Reshaping an antibody against a bacterial nucleotidyltransferase

The starting design is an antibody Fv that sits across helices and neighboring loops of a putative bacterial nucleotidyltransferase. The structures are predicted, and every binding verdict is computed from them rather than measured.

Target: MLKSREQILGLIEQNRDTLKKFGVRRLGLFGSSARGEATSNSDLDFVVDLAEKSFDAYMDLKAYLEDLFGCRVDLVLADTIKPRLRPIIQRETVYASGL

Starting design: VH: EVQLQESGPSLVKPSQTLSLTCSVTGDSIRDGYWSWIRKFPGNKLEYMGYIDFDGDTEYHPSLKSRISITRDTSKNQHYLQLSSVTTEDTATYYCANRGLQYWGEGTLVTVSA VL: DIVLTQSPATLSVTPGDSVSLSCRASQSVSFKLHWYQQKSHESPRLLIKYASDRVSGIPSRFSGSGSGTDFTLSINSVETEDFGMYFCQQSYETPPTFGGGTKLEIK

Structure prediction before any mutation:
């Protein structure tokens, strides 16, 4: 079933203590799900501020989010966004509360 | 709310294939990870494997030669097949999501001559 | 496979007592240890995920602690509805494995 932006953010907020254990400082939803344009085949797009930026930490968090939401997750480290794209992504990003 | 229900025969003869169906309501099995777990007499739980949203599977290594997990998204069902069963495969079989938050009611399968 | 050893096997208590159930892993599972309750004729019920994170709807008298190899489920002021089996489960590596369980029973 396709989840709304509010349902996606709500599930993140319900799991904030777990996300902190994965090293998440901030987690934001962007892309089609944030704009309300998602289809049943859409990936979920998240931008993350991750305390430890190792490959293992990244893949661990990605796998956790894919299990939590039951779909493919595109996970973007905030500090890897090219400077010219940063304002565009930040304008559409909706951050989960309580992180 | 996601609900899961196991169905299939309660008695299987040794050397045959155990076949079970998990029917899912309240969510589409095209999304998520769908698992099978069994509980032996004596309260030992064993995670058997899962099928993911791409239809890819991962199995417990000790079962890999005998197990198959498949799905039919049009029926919103996923399936367990366990071949060459012995009496040691007697257990209560559960389907669940991979996070093991949503479980079926379980179905007892006895393997006996 | 990672072996999870639960102790004690049986714990007999009076309602109102506070108890601790132990789960020890044969190697580190980091924080990826989860606790389940299973009452007679019911499916397992997830109580605590990731060592200490109580699932929505689980009473606050349940709490979890530990990391690495040693984990504890605590029940503060046991209620009559709490009697049953308790299992730990690790998701650190494949295959996921369960402990042998602790039976919490009325004294």
């Amino acid at each position: 079933m396709l989840k709304s932006r509010e349902q996606i953010l709500g599930l993140i907020e319900q799991n904030r203590d777990t996300l902190k254990k994965f090293g998440v400082r901030r987690l934001g939803l962007f892309g089609s799900s944030a704009r309300g344009e998602a289809t049943s085949n859409s990936d979920l797009d998240f931008v993350v501020d991750l305390a430890e930026k190792s490959f293992d930490a990244y893949m661990d968090l990605k796998a956790y989010l894919e299990d939590l939401f039951g779909c493919r997750v595109d996970l973007v480290l905030a500090d890897t966004i090219k400077p010219r794209l940063r304002p565009i992504i930040q304008r559409e990003t909706v951050y989960a509360s309580g992180l | 709310e996601v609900q899961l229900q196991e169905s299939g025969p309660s008695l299987v003869k040794p050397s045959q294939t155990l076949s079970l169906t998990c029917s899912v309501t309240g969510d589409s099995i095209r999304d998520g990870y769908w698992s099978w777990i069994r509980k032996f007499p004596g309260n030992k739980l064993e995670y058997m494997g899962y099928i993911d949203f791409d239809g890819d599977t991962e199995y417990h290594p000790s079962l890999k030669s005998r197990i198959s997990i498949t799905r039919d998204t049009s029926k919103n069902q996923h399936y367990l097949q366990l071949s060459s069963v012995t009496t040691e495969d007697t257990a209560t079989y559960y389907c669940a999501n991979r996070g093991l938050q949503y479980w079926g009611e379980g179905t007892l399968v006895t393997v006996s001559a | 496979d990672i072996v999870l050893t639960q102790s004690p096997a049986t714990l007999s208590v009076t309602p109102g007592d506070s108890v601790s159930l132990s789960c020890r892993a044969s190697q580190s599972v980091s924080f990826k240890l989860h606790w389940y309750q299973q009452k007679s004729h019911e499916s397992p019920r997830l109580l605590i995920k990731y060592a200490s994170d109580r699932v929505s709807g689980i009473p606050s008298r349940f709490s979890g602690s530990g990391s690495g190899t040693d984990f504890t489920l605590s029940i503060n002021s046991v209620e009559t509805e709490d009697f049953g089996m308790y299992f730990c489960q690790q998701s650190y590596e494949t295959p996921p494995t369960f402990g042998g369980g602790t039976k919490l029973e009325i004294k």

H: and L: mark the antibody's heavy and light chains, and residues without a prefix belong to the target. Numbering runs sequentially along each chain.

The light chain covers a helical patch. L:F31 and L:Y50 lie against F22 and its neighbors, L:S52 and L:D53 bond to K21, and L:K32 forms a salt bridge with D60. On the heavy side, H:R98 pairs with D67, H:Y33 rests on E66, and H:F53 and H:D54 meet the loop residue R72. Each candidate is built on the running best and compared with it.

1. Q: L:F31, in CDR-L1, lies against K21 and F22. Is L:F31L worth making? A: Probably not; binding is predicted to fall sharply. The candidate has no reliable modelled placement on the target. Leucine is still hydrophobic, but it may lack the broad, flat face needed to cover both F22 and the hydrocarbon stem of K21.

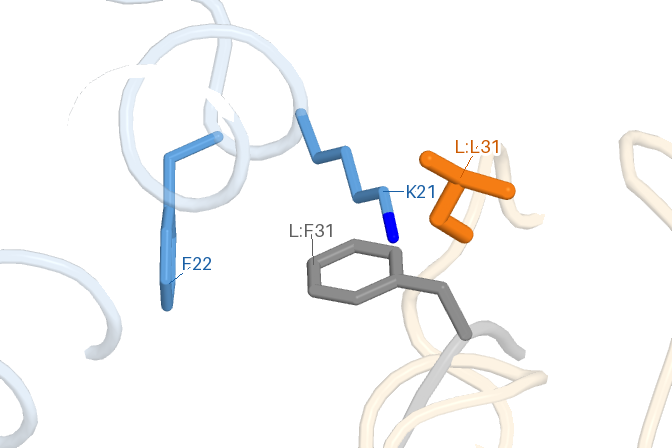
L:F31L beside K21 and F22, with the old side chain in gray, the new one in orange and target residues in blue. In every panel, a dashed line is a polar contact in that particular model; the discussion ignores those that don't recur across predictions.

2. Q: H:D54 in CDR-H2 pairs with R72, and H:G99 in CDR-H3 grazes D67. L:D53 in CDR-L2 sits against D17, hydrogen-bonds to T18 and pairs with K21. Does H:D54Q/H:G99K/L:D53Y cost us any binding? A: Yes, a large loss is predicted, and the binder's position becomes uncertain. Removing the acidic partners of R72 and K21 could explain it, as could crowding from the new lysine. The three effects can't be separated.

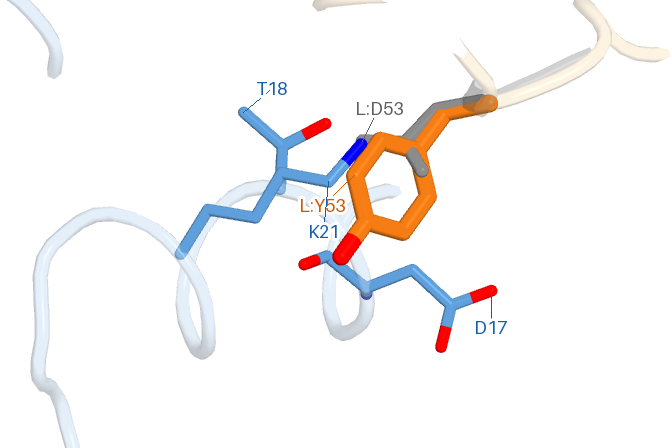
L:D53Y overlaid on the earlier pose, near D17, T18 and K21.

3. Q: H:D31 and H:G32, in CDR-H1, only brush G70. Would H:D31Y/H:G32D be a stronger or a weaker binder? A: Much weaker, the prediction suggests, with no dependable docking. Such faint original contacts explain little. The new aspartate may be unwelcome near the acidic D67, or the tyrosine may fit poorly.

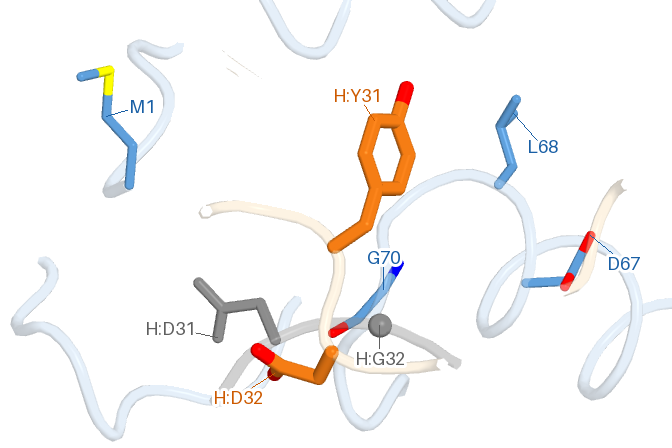
H:D31Y/H:G32D overlaid on the earlier pose, with M1, D67, L68 and G70.

4. Q: L:D53 bonds to T18 and K21, but it also sits close to the like-charged D17. Is reversing its charge with L:D53R worthwhile? A: Probably not; predicted binding drops steeply and no clear arrangement emerges. Arginine could in principle pair with D17, but it also puts a positive charge beside K21 and probably disrupts the close fit to T18.

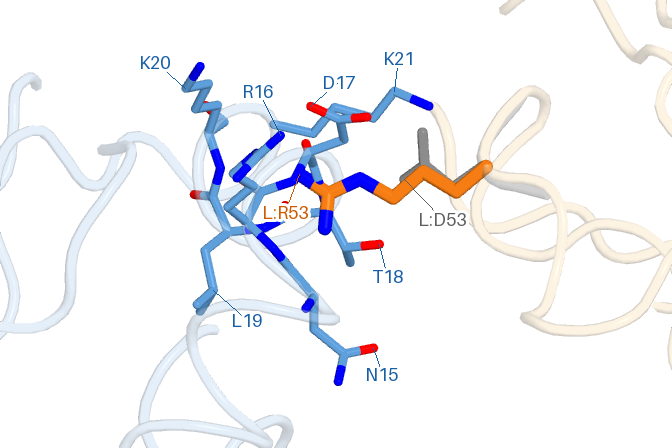
L:D53R overlaid on the earlier pose, beside the target stretch from N15 to K21.

5. Q: H:Y33 in CDR-H1 rests on E66, L:K32 in CDR-L1 pairs with D60, and L:Y50 in CDR-L2 lies against T18, F22 and Y64 while its backbone bonds to K21. Do we give up binding with H:Y33N/L:K32Y/L:Y50T? A: Yes, a great deal, by prediction. The complex is no longer modelled with confidence. Two aromatic contacts and a salt bridge are disturbed together, and any of them could matter.

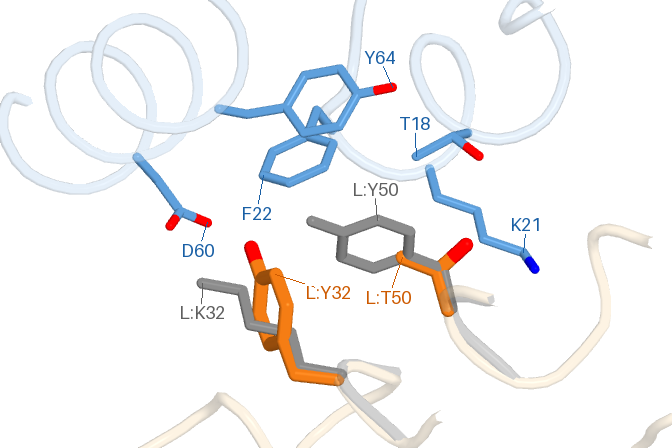
L:K32Y/L:Y50T overlaid on the earlier pose, with T18, K21, F22, D60 and Y64.

6. Q: L:D53 touches D17 and T18 as well as making polar bonds to T18 and K21. Would L:D53F bind more strongly or more weakly? A: Far more weakly, it is predicted, and its placement is unresolved. Phenylalanine removes the repulsion with D17, but its ring can make neither the hydrogen bonds nor the salt bridge. That appears to be a poor trade.

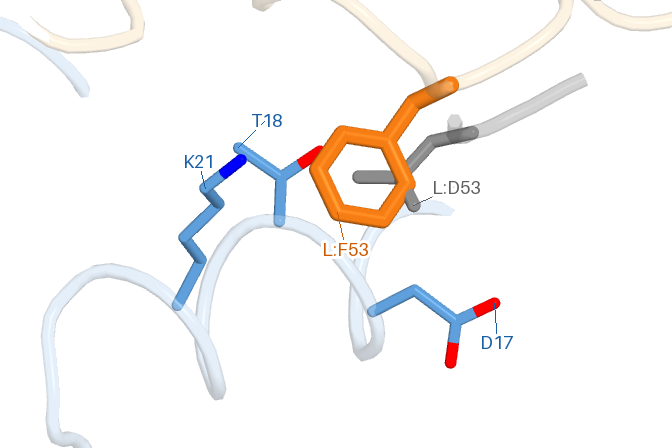
L:D53F next to D17, T18 and K21.

7. Q: What about a small polar residue at that same spot beside T18 and K21: is L:D53T worth it? A: Probably not; a large fall in binding is expected, again without a settled position. Threonine is compact and can hydrogen-bond, so bulk alone seems not to explain the results here. The carboxylate's charge and geometry probably matter.

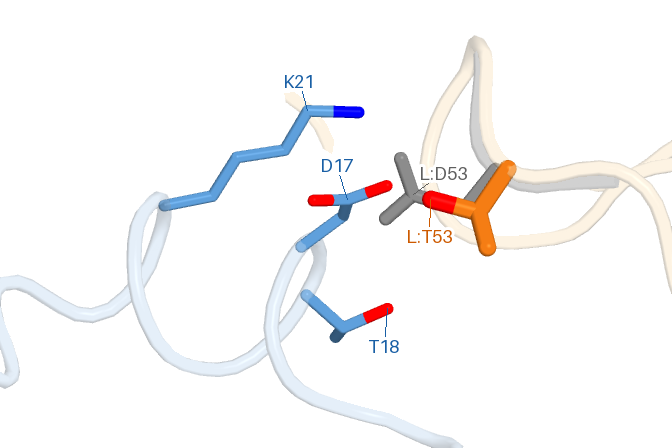
L:D53T overlaid on the earlier pose, facing D17, T18 and K21.

8. Q: H:F53 in CDR-H2 leans on R72, H:D54 pairs with that arginine, and L:F31 covers K21 and F22. Does H:F53L/H:D54E/L:F31D carry a cost in binding? A: Yes, a heavy one is predicted, and the docking is unreliable. Glutamate keeps the negative charge but lengthens its reach, while two rings disappear. Given candidate 1, losing L:F31 might be enough, so this says little about the heavy-chain changes.

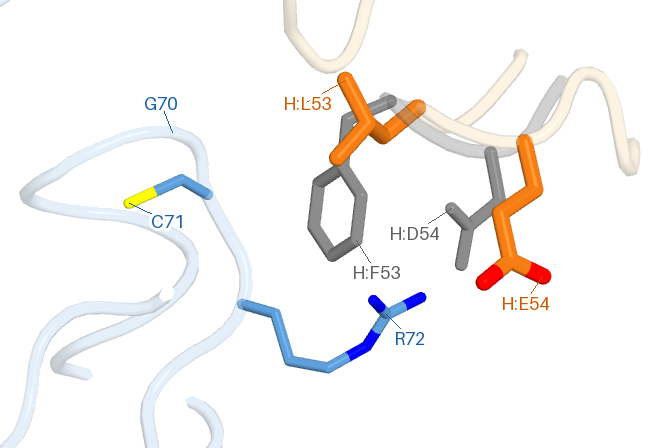
H:F53L/H:D54E overlaid on the earlier pose, beside G70, C71 and R72.

9. Q: H:D31 skims G70, and L:D53 holds T18 and K21. Would H:D31T/L:D53W make a stronger or a weaker candidate? A: Much weaker in predicted binding, with no trustworthy view of its contacts. Tryptophan is the likelier culprit, since other replacements of L:D53 fare badly alone, though the threonine may contribute.

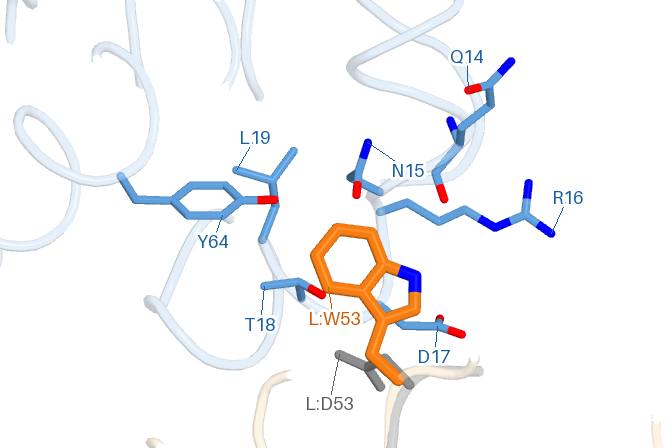
L:D53W overlaid on the earlier pose, near Q14 through L19 and Y64.

10. Q: H:G32 lightly touches G70, L:Y50 lies against T18, F22 and Y64, and its CDR-L2 neighbor L:S52 hydrogen-bonds to K21. Is H:G32N/L:Y50G/L:S52G worth trying? A: Probably not; binding is predicted to fall a long way, and the binder finds no definite seat. The glycines strip away side-chain contacts and may loosen the loop. The asparagine's part is unknown, and the starting design remains the running best.

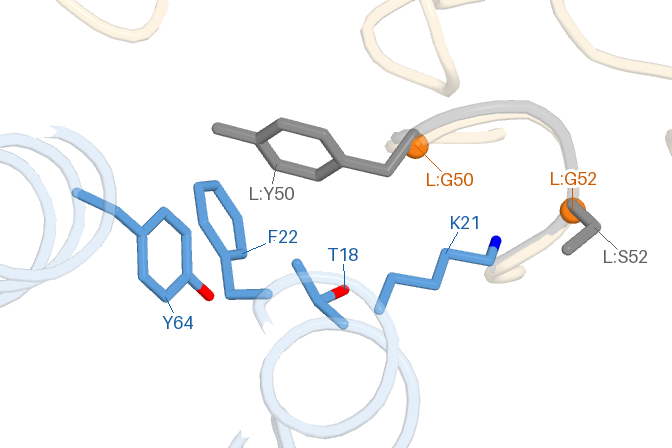
L:Y50G/L:S52G overlaid on the earlier pose, with T18, K21, F22 and Y64.

11. Q: H:D31 has only a glancing contact with G70, and L:S52 hydrogen-bonds to K21. Does H:D31N/L:S52D cost us anything? A: No, it gains predicted binding and becomes the running best. L:D52 now forms a salt bridge with K21, while L:D53 loses its own. H:N31 lightly touches M1, S40, G70 and C71, and H:F53 gains contact with E66. The new aspartate may be better placed for the lysine, and a neutral amide may suit a spot near the target's acidic residues, but neither change is tested alone.

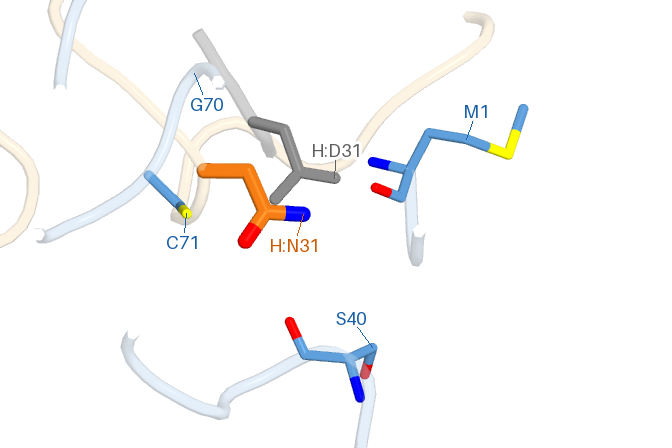
H:D31N among M1, S40, G70 and C71.

12. Q: In the running best, H:Y33 rests on E66 and hydrogen-bonds to it. H:R98 in CDR-H3 pairs with D67 and bonds to the A63 backbone, and L:Y50 covers T18, F22 and Y64. Would H:Y33I/H:R98H/L:Y50I be stronger or weaker? A: Far weaker, according to the prediction, which cannot place it securely. Histidine is shorter than arginine and mostly neutral, and the isoleucines lack tyrosine's ring and hydroxyl. No single change can be blamed from this result.

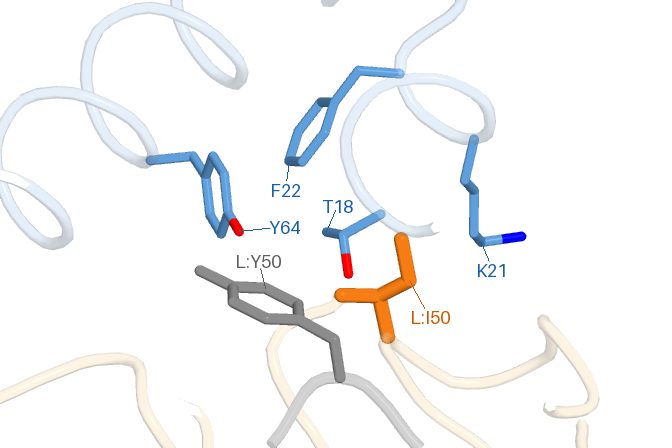
L:Y50I beside T18, K21, F22 and Y64.

13. Q: H:R98 reaches both D67 and the backbone of A63. Is H:R98Y, on its own, worth making? A: Probably not; a steep fall in binding is predicted, leaving the complex ill-defined. Tyrosine can donate a hydrogen bond but offers no positive charge, which this acidic stretch of helix seems to need.

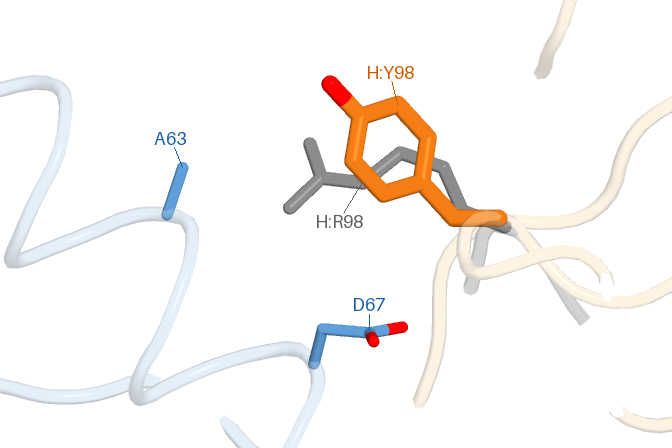
H:R98Y next to A63 and D67.

14. Q: L:Y50 spans T18, F22 and Y64, with a backbone bond to K21. Does L:Y50I alone cost us binding? A: Yes, the computed loss is large, and no convincing fit is found. The backbone could still bond in principle, which points to the side chain. A branched aliphatic group probably cannot replace a ring against F22 and Y64, consistent with the threonine and glycine candidates.

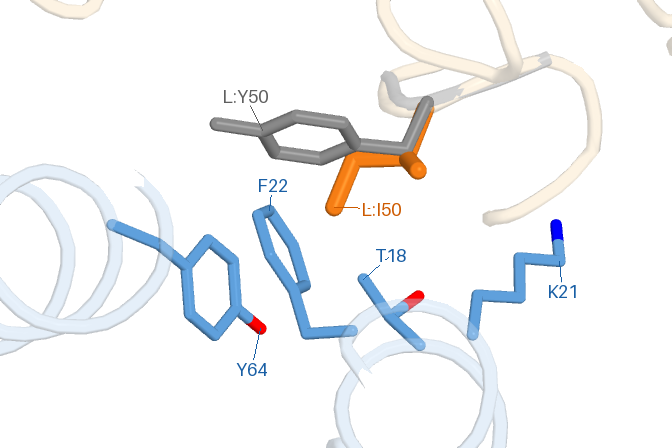
L:Y50I overlaid on the earlier pose, against T18, K21, F22 and Y64.

15. Q: H:G32 has no side chain, and in the running best it makes a backbone-to-backbone hydrogen bond with G70. Would H:G32W be a stronger or a weaker binder? A: Much stronger, the prediction suggests, and it becomes the running best. Tryptophan keeps that bond and settles against F69 and G70, although H:Y33 no longer rests on E66. The large ring likely covers surface that glycine leaves bare. Aspartate and asparagine could not offer that, though they appear only alongside other changes.

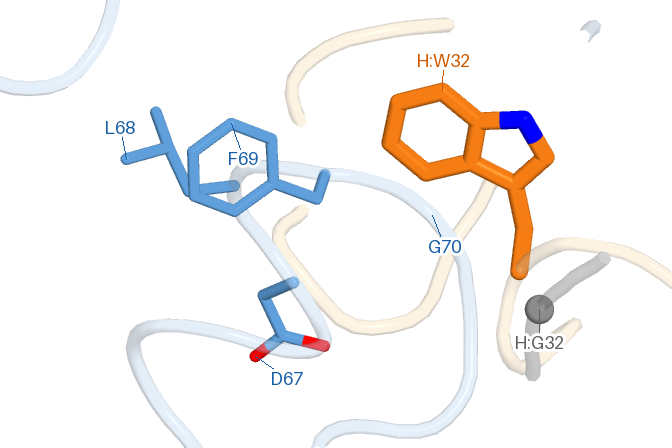
H:G32W beside D67, L68, F69 and G70.

16. Q: H:Y33 still hydrogen-bonds to E66, H:F53 lies against E66, G70, C71 and R72, and L:Y92 in CDR-L3 has no lasting target contact. Is H:Y33A/H:F53M/L:Y92S worth it? A: Probably, yes. A gain in binding is predicted, and all three changes are kept. H:M53 fits against E66, C71 and R72 and bonds to R72 through its backbone, while H:A33 and L:S92 make no steady contact. H:R98 adds a salt bridge with E66 and rests on A63, and H:N31 gains a backbone bond with C71. Lost are the H:W32 backbone bond to G70, the H:D27 contact with M1 and the L:K49 bond to N15. Removing the H:Y33 ring may free E66 for the arginine, and flexible methionine may help the loops settle, but the credit can't be divided.

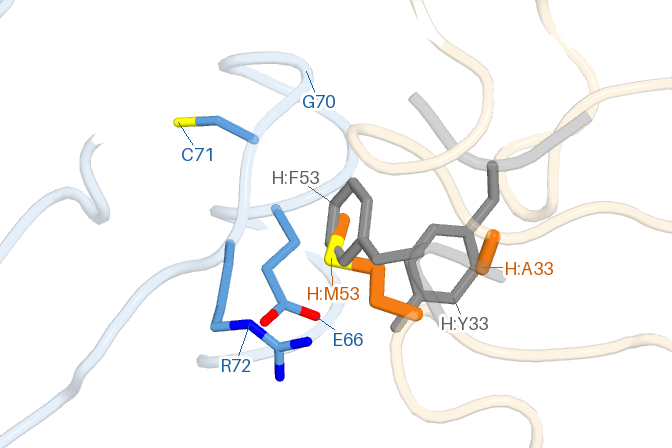
H:Y33A/H:F53M with E66, G70, C71 and R72.

The overall best is candidate 16, which carries H:D31N/H:G32W/H:Y33A/H:F53M and L:S52D/L:Y92S. Its interface is modelled with confidence, and its predicted binding is far better than the starting design's.

Final design: VH: EVQLQESGPSLVKPSQTLSLTCSVTGDSIRNWAWSWIRKFPGNKLEYMGYIDMDGDTEYHPSLKSRISITRDTSKNQHYLQLSSVTTEDTATYYCANRGLQYWGEGTLVTVSA VL: DIVLTQSPATLSVTPGDSVSLSCRASQSVSFKLHWYQQKSHESPRLLIKYADDRVSGIPSRFSGSGSGTDFTLSINSVETEDFGMYFCQQSSETPPTFGGGTKLEIK

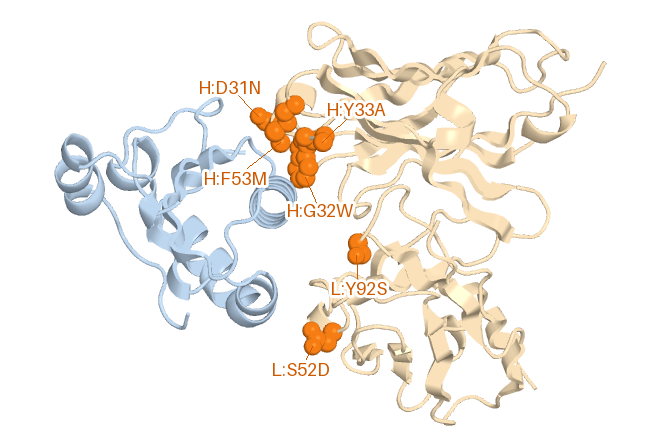
The whole final complex, with the target in pale blue, the binder in pale orange and side chains that differ from the start as orange spheres.

So what does this target want? On the helical patch around F22, the predictions favor aromatic rings at L:F31 and L:Y50, with acidic residues alongside: L:D52 for K21 and L:D53 for T18. Across E66 and D67, they favor the long, positive side chain of H:R98. The salt bridges from L:K32 to D60 and H:D54 to R72 persist too, although neither position is changed in isolation.

At the loop from G70 to R72, the predictions favor a large ring at H:W32, the clearest single gain. Neutral H:N31, flexible H:M53 and small H:A33 suit this region as well, but are supported only in combinations. The changes to avoid, by these predictions, are trading the light-chain rings at L:F31 and L:Y50 for aliphatic side chains, removing the charge of H:R98, and replacing L:D53, however awkward it looks beside D17.